# Mutating a minibinder against a DUF2203 protein

The target is a DUF2203 domain-containing protein from Actinomycetes.

Target sequence: MFTLAQARHLVATLRPRIDELIRLRADLAELRVDLAEHGISALGGLAEVKALEARLHAVLEEIHQHDIQVKGIAPVLLDFPGERGGRAVLWCWLEGDDEVRWYHRVECGFAGRRPV

Starting minibinder: GSDVWAYFEHNDEDGNYTLYQTLTGDVNELTIDFFKLLLRIMVGIYFPDEDPDDFEIAAEKDEDGNTVIYARKR

Co-folded model of the target and the binder:
């Protein structure tokens, strides 16, 4: 369980890994398009595809091991289990956020997001 | 432009864990295959003791014409 302050601290601590996740996803997406459309890429070939996949998996696993729920990769959406007013909530960080600014009740899902 | 939005939803109403993503907008086969790859990676993370090949990873159109990509244990 995370307080809002704990979720914010962990996002700040993991920011280099989150930024790496975004770069790996973008590189993998570009590499796959280049190879499909042109047969070659400045980013490499099939070996580089496999390396990016493996590194993406490792970074996601590292994030997940902190009890963070990875709810999306494109865009990156991270949920932090917590409590507010005696109710189970998820503190939400979405790609582009500078810090955790949103939450929702667990049973309401993403549609129930509101500002902290 | 076309917006591709992916969101994983965890649904365990039947006692099973189901991962899926919904893609909005027009998507091509290459984009669908990319998100299937991402979902397969997430299966490995959420079910580390399972064989990913025991999961059905598939794409379907929903009622609104959006592409839904799901992983479901057989």
């Amino acid at each position: 369980m995370f307080t809002l302050a704990q979720a914010r601290h962990l996002v700040a601590t993991l920011r280099p890994r989150i930024d790496e996740l975004i770069r790996l996803r973008a590189d993998l997406a570009e590499l796959r398009v280049d190879l499909a459309e042109h047969g070659i890429s400045a980013l490499g070939g099939l070996a580089e595809v496999k390396a990016l996949e493996a590194r993406l998996h490792a970074v996601l696993e590292e994030i997940h091991q902190h009890d963070i729920q990875v709810k999306g990769i494109a865009p990156v959406l991270l949920d932090f289990p917590g409590e507010r007013g005696g109710r189970a909530v998820l503190w939400c960080w979405l790609e582009g956020d500078d810090e955790v600014r949103w939450y929702h009740r667990v049973e309401c899902g993403f549609a129930g997001r509101r500002p902290v | 432009g076309s917006d591709v939005w992916a969101y994983f939803e965890h649904n365990d109403e039947d006692g099973n864990y189901t991962l899926y993503q919904t893609l909005t907008g027009d998507v091509n086969e290459l984009t669908i295959d990319f998100f299937k790859l991402l979902l397969r990676i997430m299966v490995g993370i959420y079910f580390p003791d399972e064989d990913p090949d025991d999961f059905e990873i598939a794409a379907e159109k929903d009622e609104d014409g959006n592409t839904v990509i799901y992983a479901r244990k057989r």

All structures and binding outcomes here are computed predictions, not laboratory measurements.

1. The first variant is Y7F+I45V. The binder's loop residue Y7 grazes target K71, while its helix residue I45 lies against target H57, L60 and H64. The pair is expected to help and becomes the running best. F7 settles on target P75, L77 and F110, and V45 on L60, E61 and H64. Without its hydroxyl, the ring may better suit that nonpolar patch, though either mutation could be responsible.

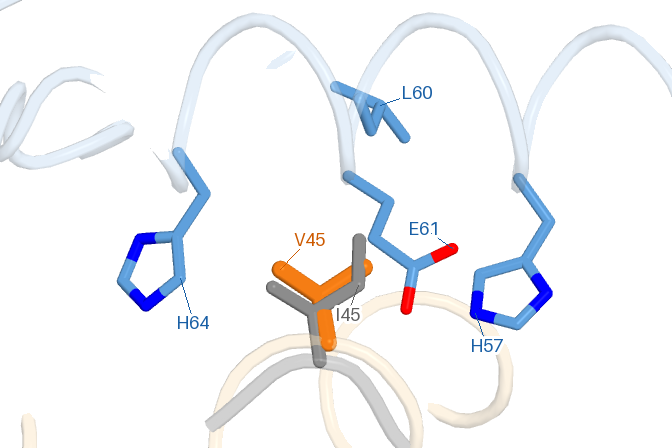
I45V beside target H57, L60, E61 and H64, with the old side chain gray, the new one orange and target residues blue. Throughout, dashed lines are the polar contacts of just the one model drawn; the text counts only contacts that most of the models share.

2. F8I+G44Q changes a loop residue that covers target K71, G72 and I73 and shares a backbone hydrogen bond with K71, plus a helix glycine near target H57. Little change is expected, so the running best stays. Q44 rests on H57, but I8 loses steady contact, so a gain and a loss may cancel.

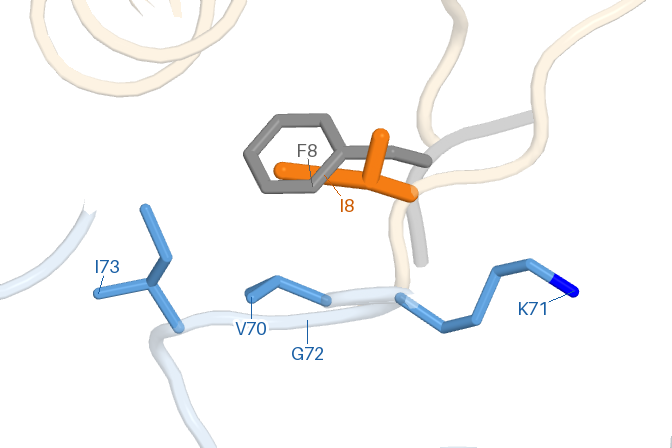
F8I with target V70, K71, G72 and I73.

3. L38F+Y46N alters the helix, where L38 touches target I73, and Y46 leans on target H64 while hydrogen-bonding to the V70 backbone. This is expected to hurt badly. F38 still meets I73, but N46 only hydrogen-bonds to H64. Asparagine is probably too short to replace tyrosine, and the new ring may crowd its surroundings.

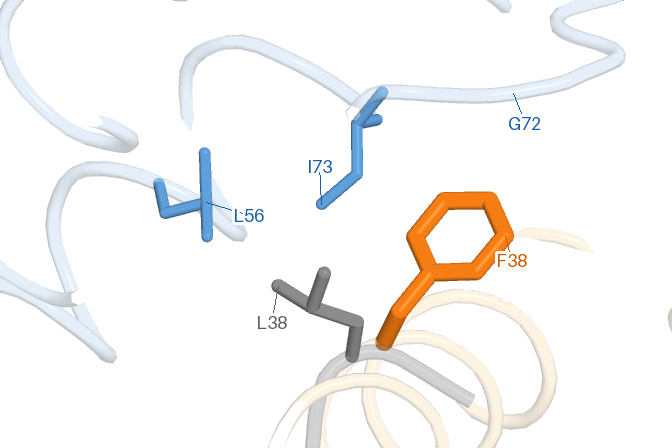
L38F with target L56, G72 and I73.

4. In A6Y+M42V, the loop alanine skims target K71 through P75, and the helix methionine nestles against target L60, V70 and I73. The variant is expected to hurt greatly. Y6 takes target L77 and F110 from binder F7, while V42 hardly reaches I73. Displacing F7 and underfilling a hydrophobic patch are both plausible costs.

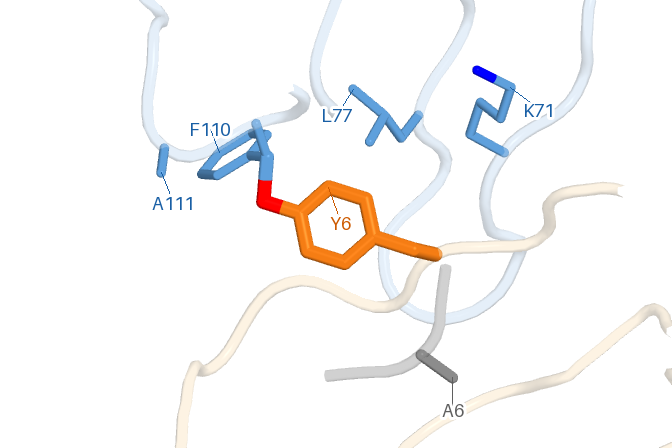
A6Y near target K71, L77 and F110, with the old binder overlaid on the new pose.

5. F34I+Y46R replaces two helix aromatics, one against target L28, A29 and R32, the other against target H64 and V70. It is expected to hurt severely. I34 keeps only A29, and R46 just brushes H64, with no bond to V70. Both sites seem to need the broad surface of a ring.

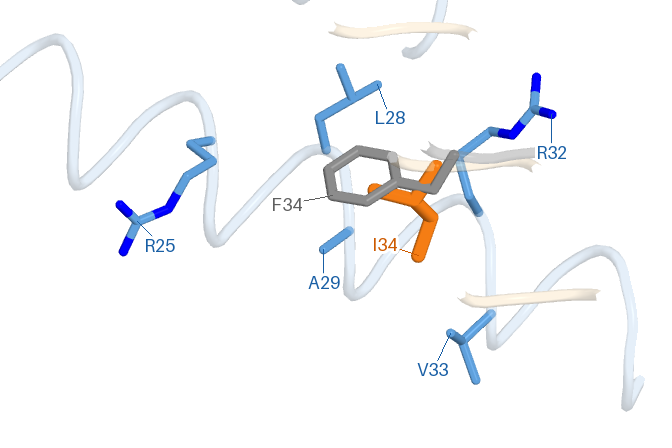
F34I with target R25, L28, A29, R32 and V33.

6. F8L+G44D revisits the ring on target K71 through I73 and the glycine near target H57. Predicted binding is about the same, and neither mutation is kept. L8 holds only K71 and D44 scarcely meets H57. Added helix contacts, including binder V45 on target H57, may compensate for the missing ring.

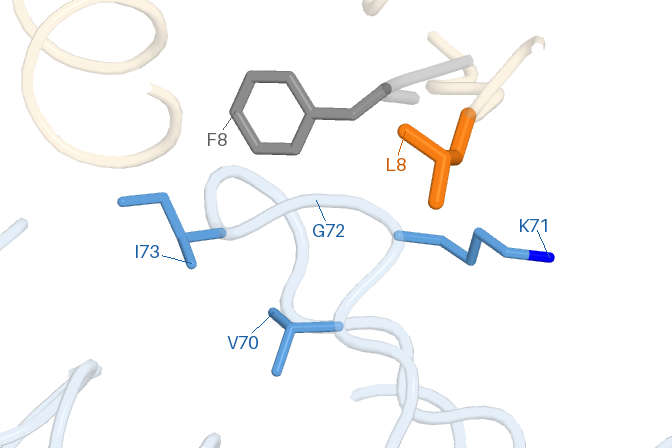
F8L with target V70 through I73.

7. A6R+L38Y enlarges the alanine skimming target K71 through P75 and the leucine on target I73. Together they are expected to hurt badly. The binder can no longer be placed reliably, so contacts offer no explanation. Tyrosine may be too bulky at 38, as phenylalanine may have been, but neither was tried alone.

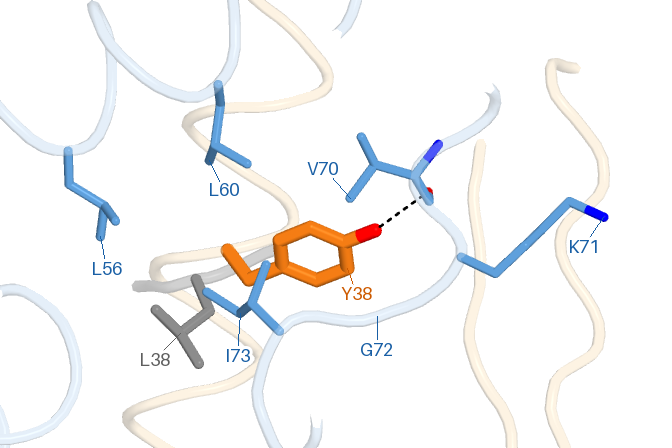
L38Y with target L56, L60 and V70 through I73.

8. F8I+L37V trims the ring beside target K71 through I73 and a helix leucine touching target R32 and E53. The expected effect is neutral, leaving the running best in place. I8 keeps its backbone bond to K71 this time, and V37 retains E53. Binder W5 gains target F110, perhaps offsetting the lost packing.

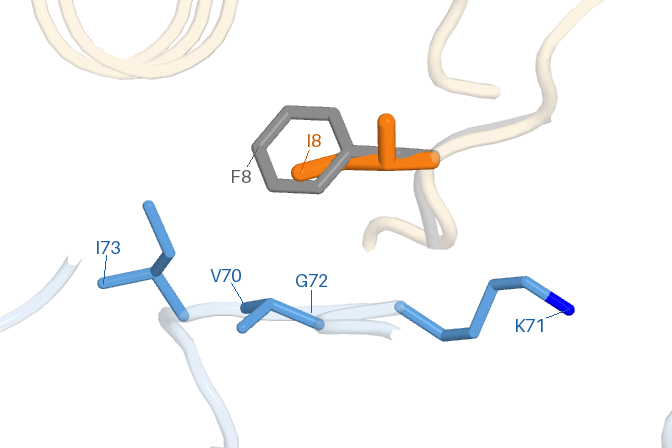
F8I alongside target V70 through I73.

9. D33Q+I41N changes two helix residues: D33 lightly touches target R32, and I41 sits on target L56 and H57. The pair is expected to hurt a great deal. No dependable pose emerges, leaving the new contacts unknown. One possible cause is the cost of burying a polar amide where isoleucine fitted.

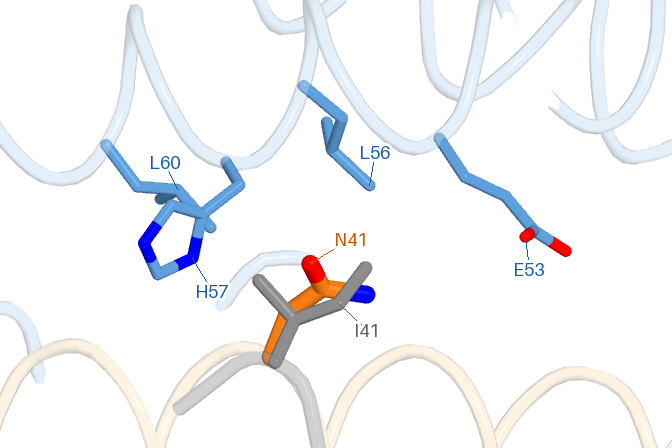
I41N with target E53, L56, H57 and L60.

10. L37V+G44Q shortens the leucine on target R32 and E53 and adds a side chain near target H57. This is expected to help, and both mutations join the running best. V37 keeps E53, Q44 lies against H57, and binder W5 gains target F110. Glutamine may add contact while steadying the helix. Each mutation was neutral alongside F8I, which may have masked a benefit.

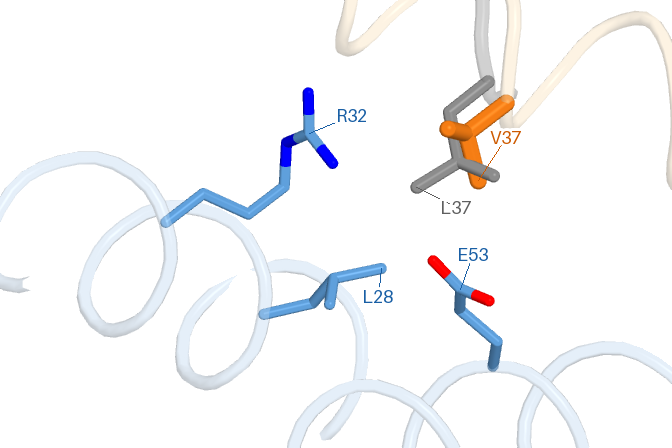
L37V with target L28, R32 and E53.

11. F7L+F35I swaps out the loop ring on target L77 and F110 and a helix ring on target A74. The variant is expected to hurt. L7 merely grazes target K71, and I35 hardly meets A74. The smaller side chains probably lack the reach of phenylalanine.

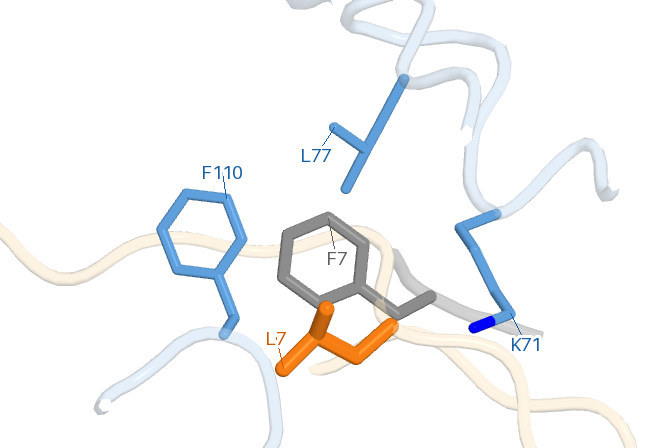
F7L with target K71, L77 and F110.

12. Q44L+Y46N replaces the glutamine on target H57 and the tyrosine spanning target H64 and V70. It is expected to hurt. L44 preserves the H57 contact, while N46 again bonds to H64 instead of V70. That makes the loss of tyrosine the likelier cause.

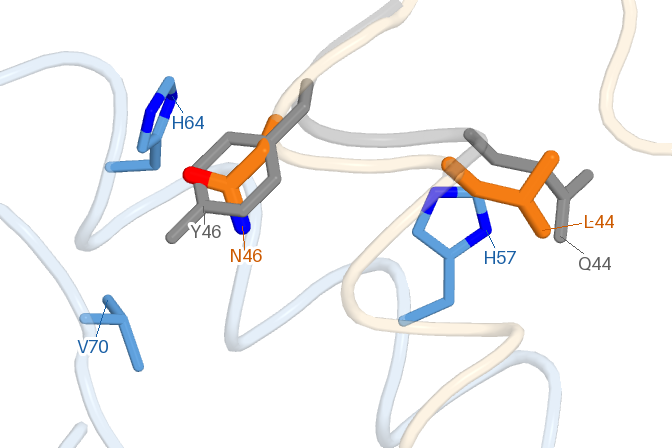
Y46N and Q44L with target H57, H64 and V70.

13. F7Y+V37L restores two starting residues where F7 touches target L77 and F110 and V37 touches target E53. The reversal is expected to hurt. L37 regains target R32, but Y7 leaves the nonpolar patch and only brushes target K71. This again suggests that a hydroxyl suits that patch poorly, though L37 may contribute.

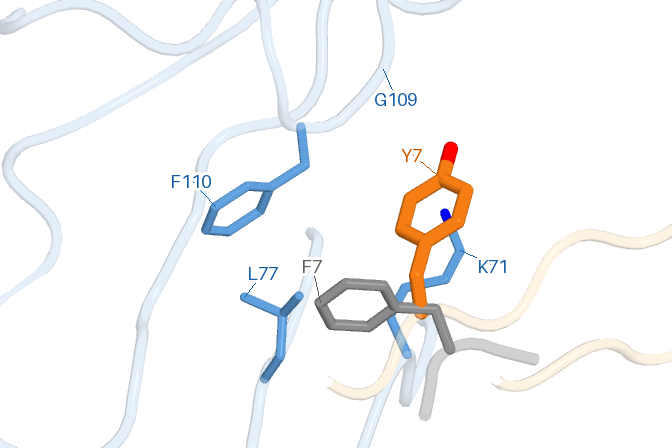
F7Y with target K71, L77, G109 and F110.

14. W5Q+P52V changes two loop residues: W5 rests on target P75, L94 and F110, while P52 has no lasting target contact. The pair is expected to help and becomes the running best. Q5 only grazes F110, V52 stays out of contact, and binder F7 adds target K71. The contacts do not readily explain this gain.

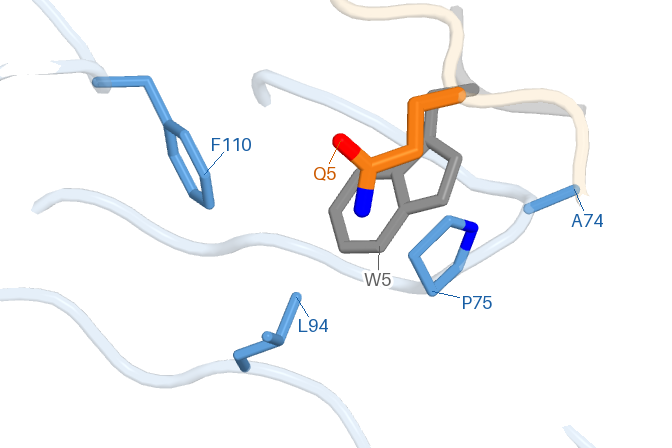
W5Q with target A74, P75, L94 and F110.

15. F8I+D12P alters the ring on target K71 through I73 and a loop aspartate without a steady target partner. This is expected to hurt. Neither new residue holds the target, and binder F7 and M42 lose target L77 and L60, respectively. Since F8I was tolerated in other pairs, proline may be distorting the loop.

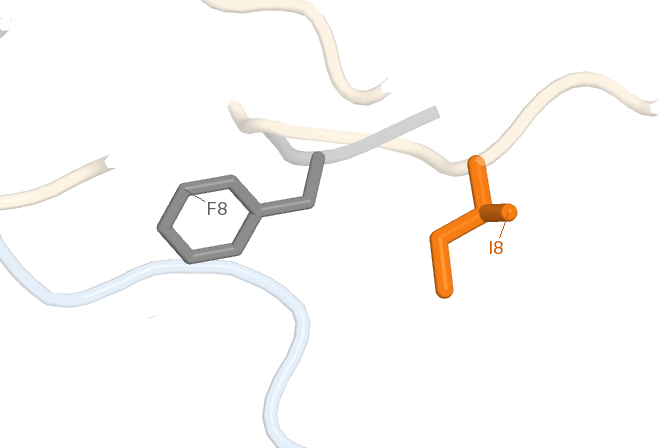
F8I with the old binder overlaid on the new pose and no target residue near enough to draw.

16. In L30E+E50L, the helix leucine touches target V33 and A36, and the loop glutamate has no stable target contact. The variant is expected to hurt. E30 trades that packing for a salt bridge to target R32, while L50 finds no partner. The bridge may not repay the lost hydrophobic contact.

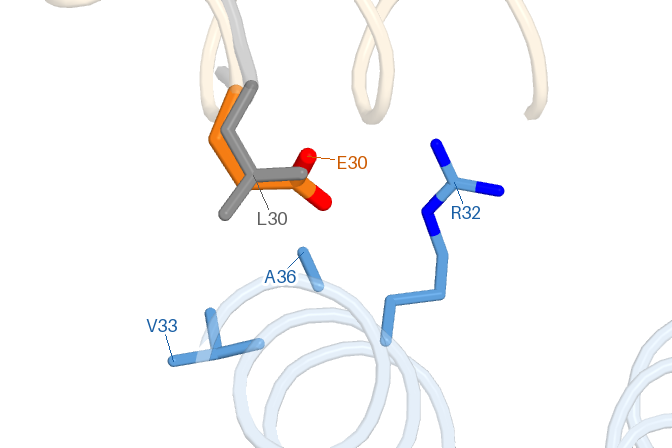
L30E with target R32, V33 and A36.

17. F35H+M42W changes the ring on target A74 and the methionine against target L60, V70 and I73. The pair is expected to hurt. H35 scarcely reaches A74, and W42 keeps I73 and bonds to the V70 backbone but loses L60. Flexible methionine probably fits this patch better than rigid tryptophan or short valine.

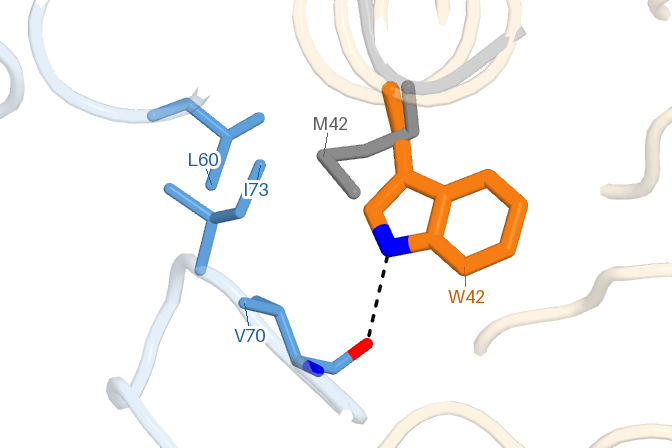
M42W with target L60, V70 and I73.

18. V4L+F8E modifies a loop valine skimming target A74 and P75 and the ring on target K71 through I73. It is expected to hurt. L4 reaches target P75 and F110, but E8 disengages, and binder F7 takes over the K71 backbone bond, abandoning target L77 and F110. A charge at 8 may shift the loop along the target.

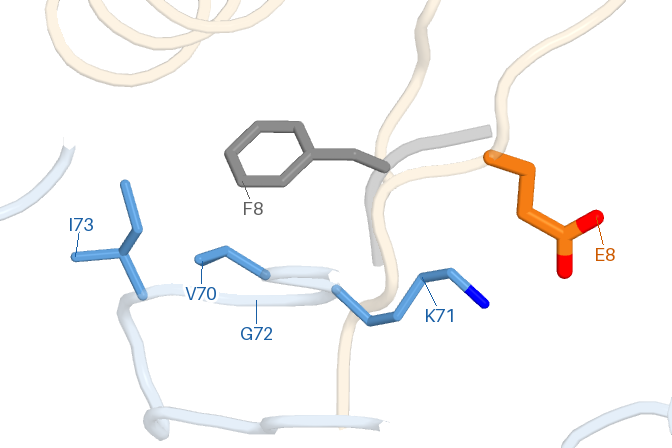
F8E with target V70 through I73.

The overall best is variant 14, carrying W5Q+Y7F+L37V+G44Q+I45V+P52V. It is predicted to bind far better than the start, with a confidently modelled interface.

Final sequence: GSDVQAFFEHNDEDGNYTLYQTLTGDVNELTIDFFKVLLRIMVQVYFPDEDVDDFEIAAEKDEDGNTVIYARKR

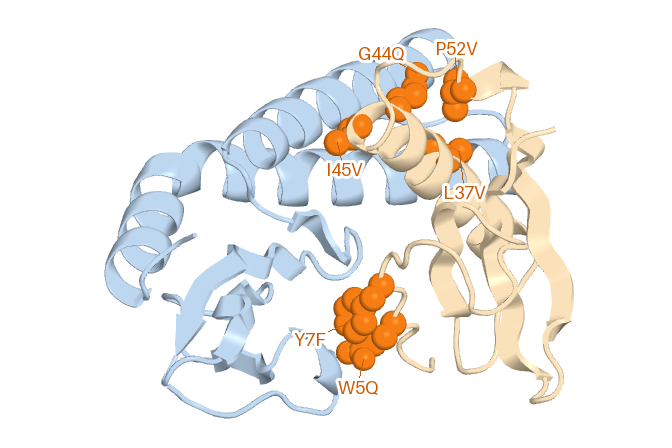
The final complex, with the target pale blue, the binder pale orange and side chains that differ from the start as orange spheres.

The predictions favor a largely hydrophobic helix face. Binder L30 covers target V33 and A36, while aromatic F34 covers target L28, A29 and R32, and F35 meets target A74. Aliphatic L38 and I41 suit target I73 and the L56 and H57 surface, respectively, and flexible M42 fits against target L60, V70 and I73. Y46 supplies both a ring for target H64 and a hydrogen bond to the target V70 backbone. Valines at 37 and 45 and glutamine at 44 complete the favored helix.

In the binder's loop, the predictions favor phenylalanine at 7, against target L77 and F110, and an uncharged, hydrophobic residue at 8 that keeps the backbone bond to target K71. Tryptophan at 5 appears dispensable. They disfavor polar replacements at 30 and 41, rings at 38, valine or tryptophan at 42, and losing the rings at 7, 34, 35 or 46. Because mutations always came in pairs, each single-position preference remains an inference.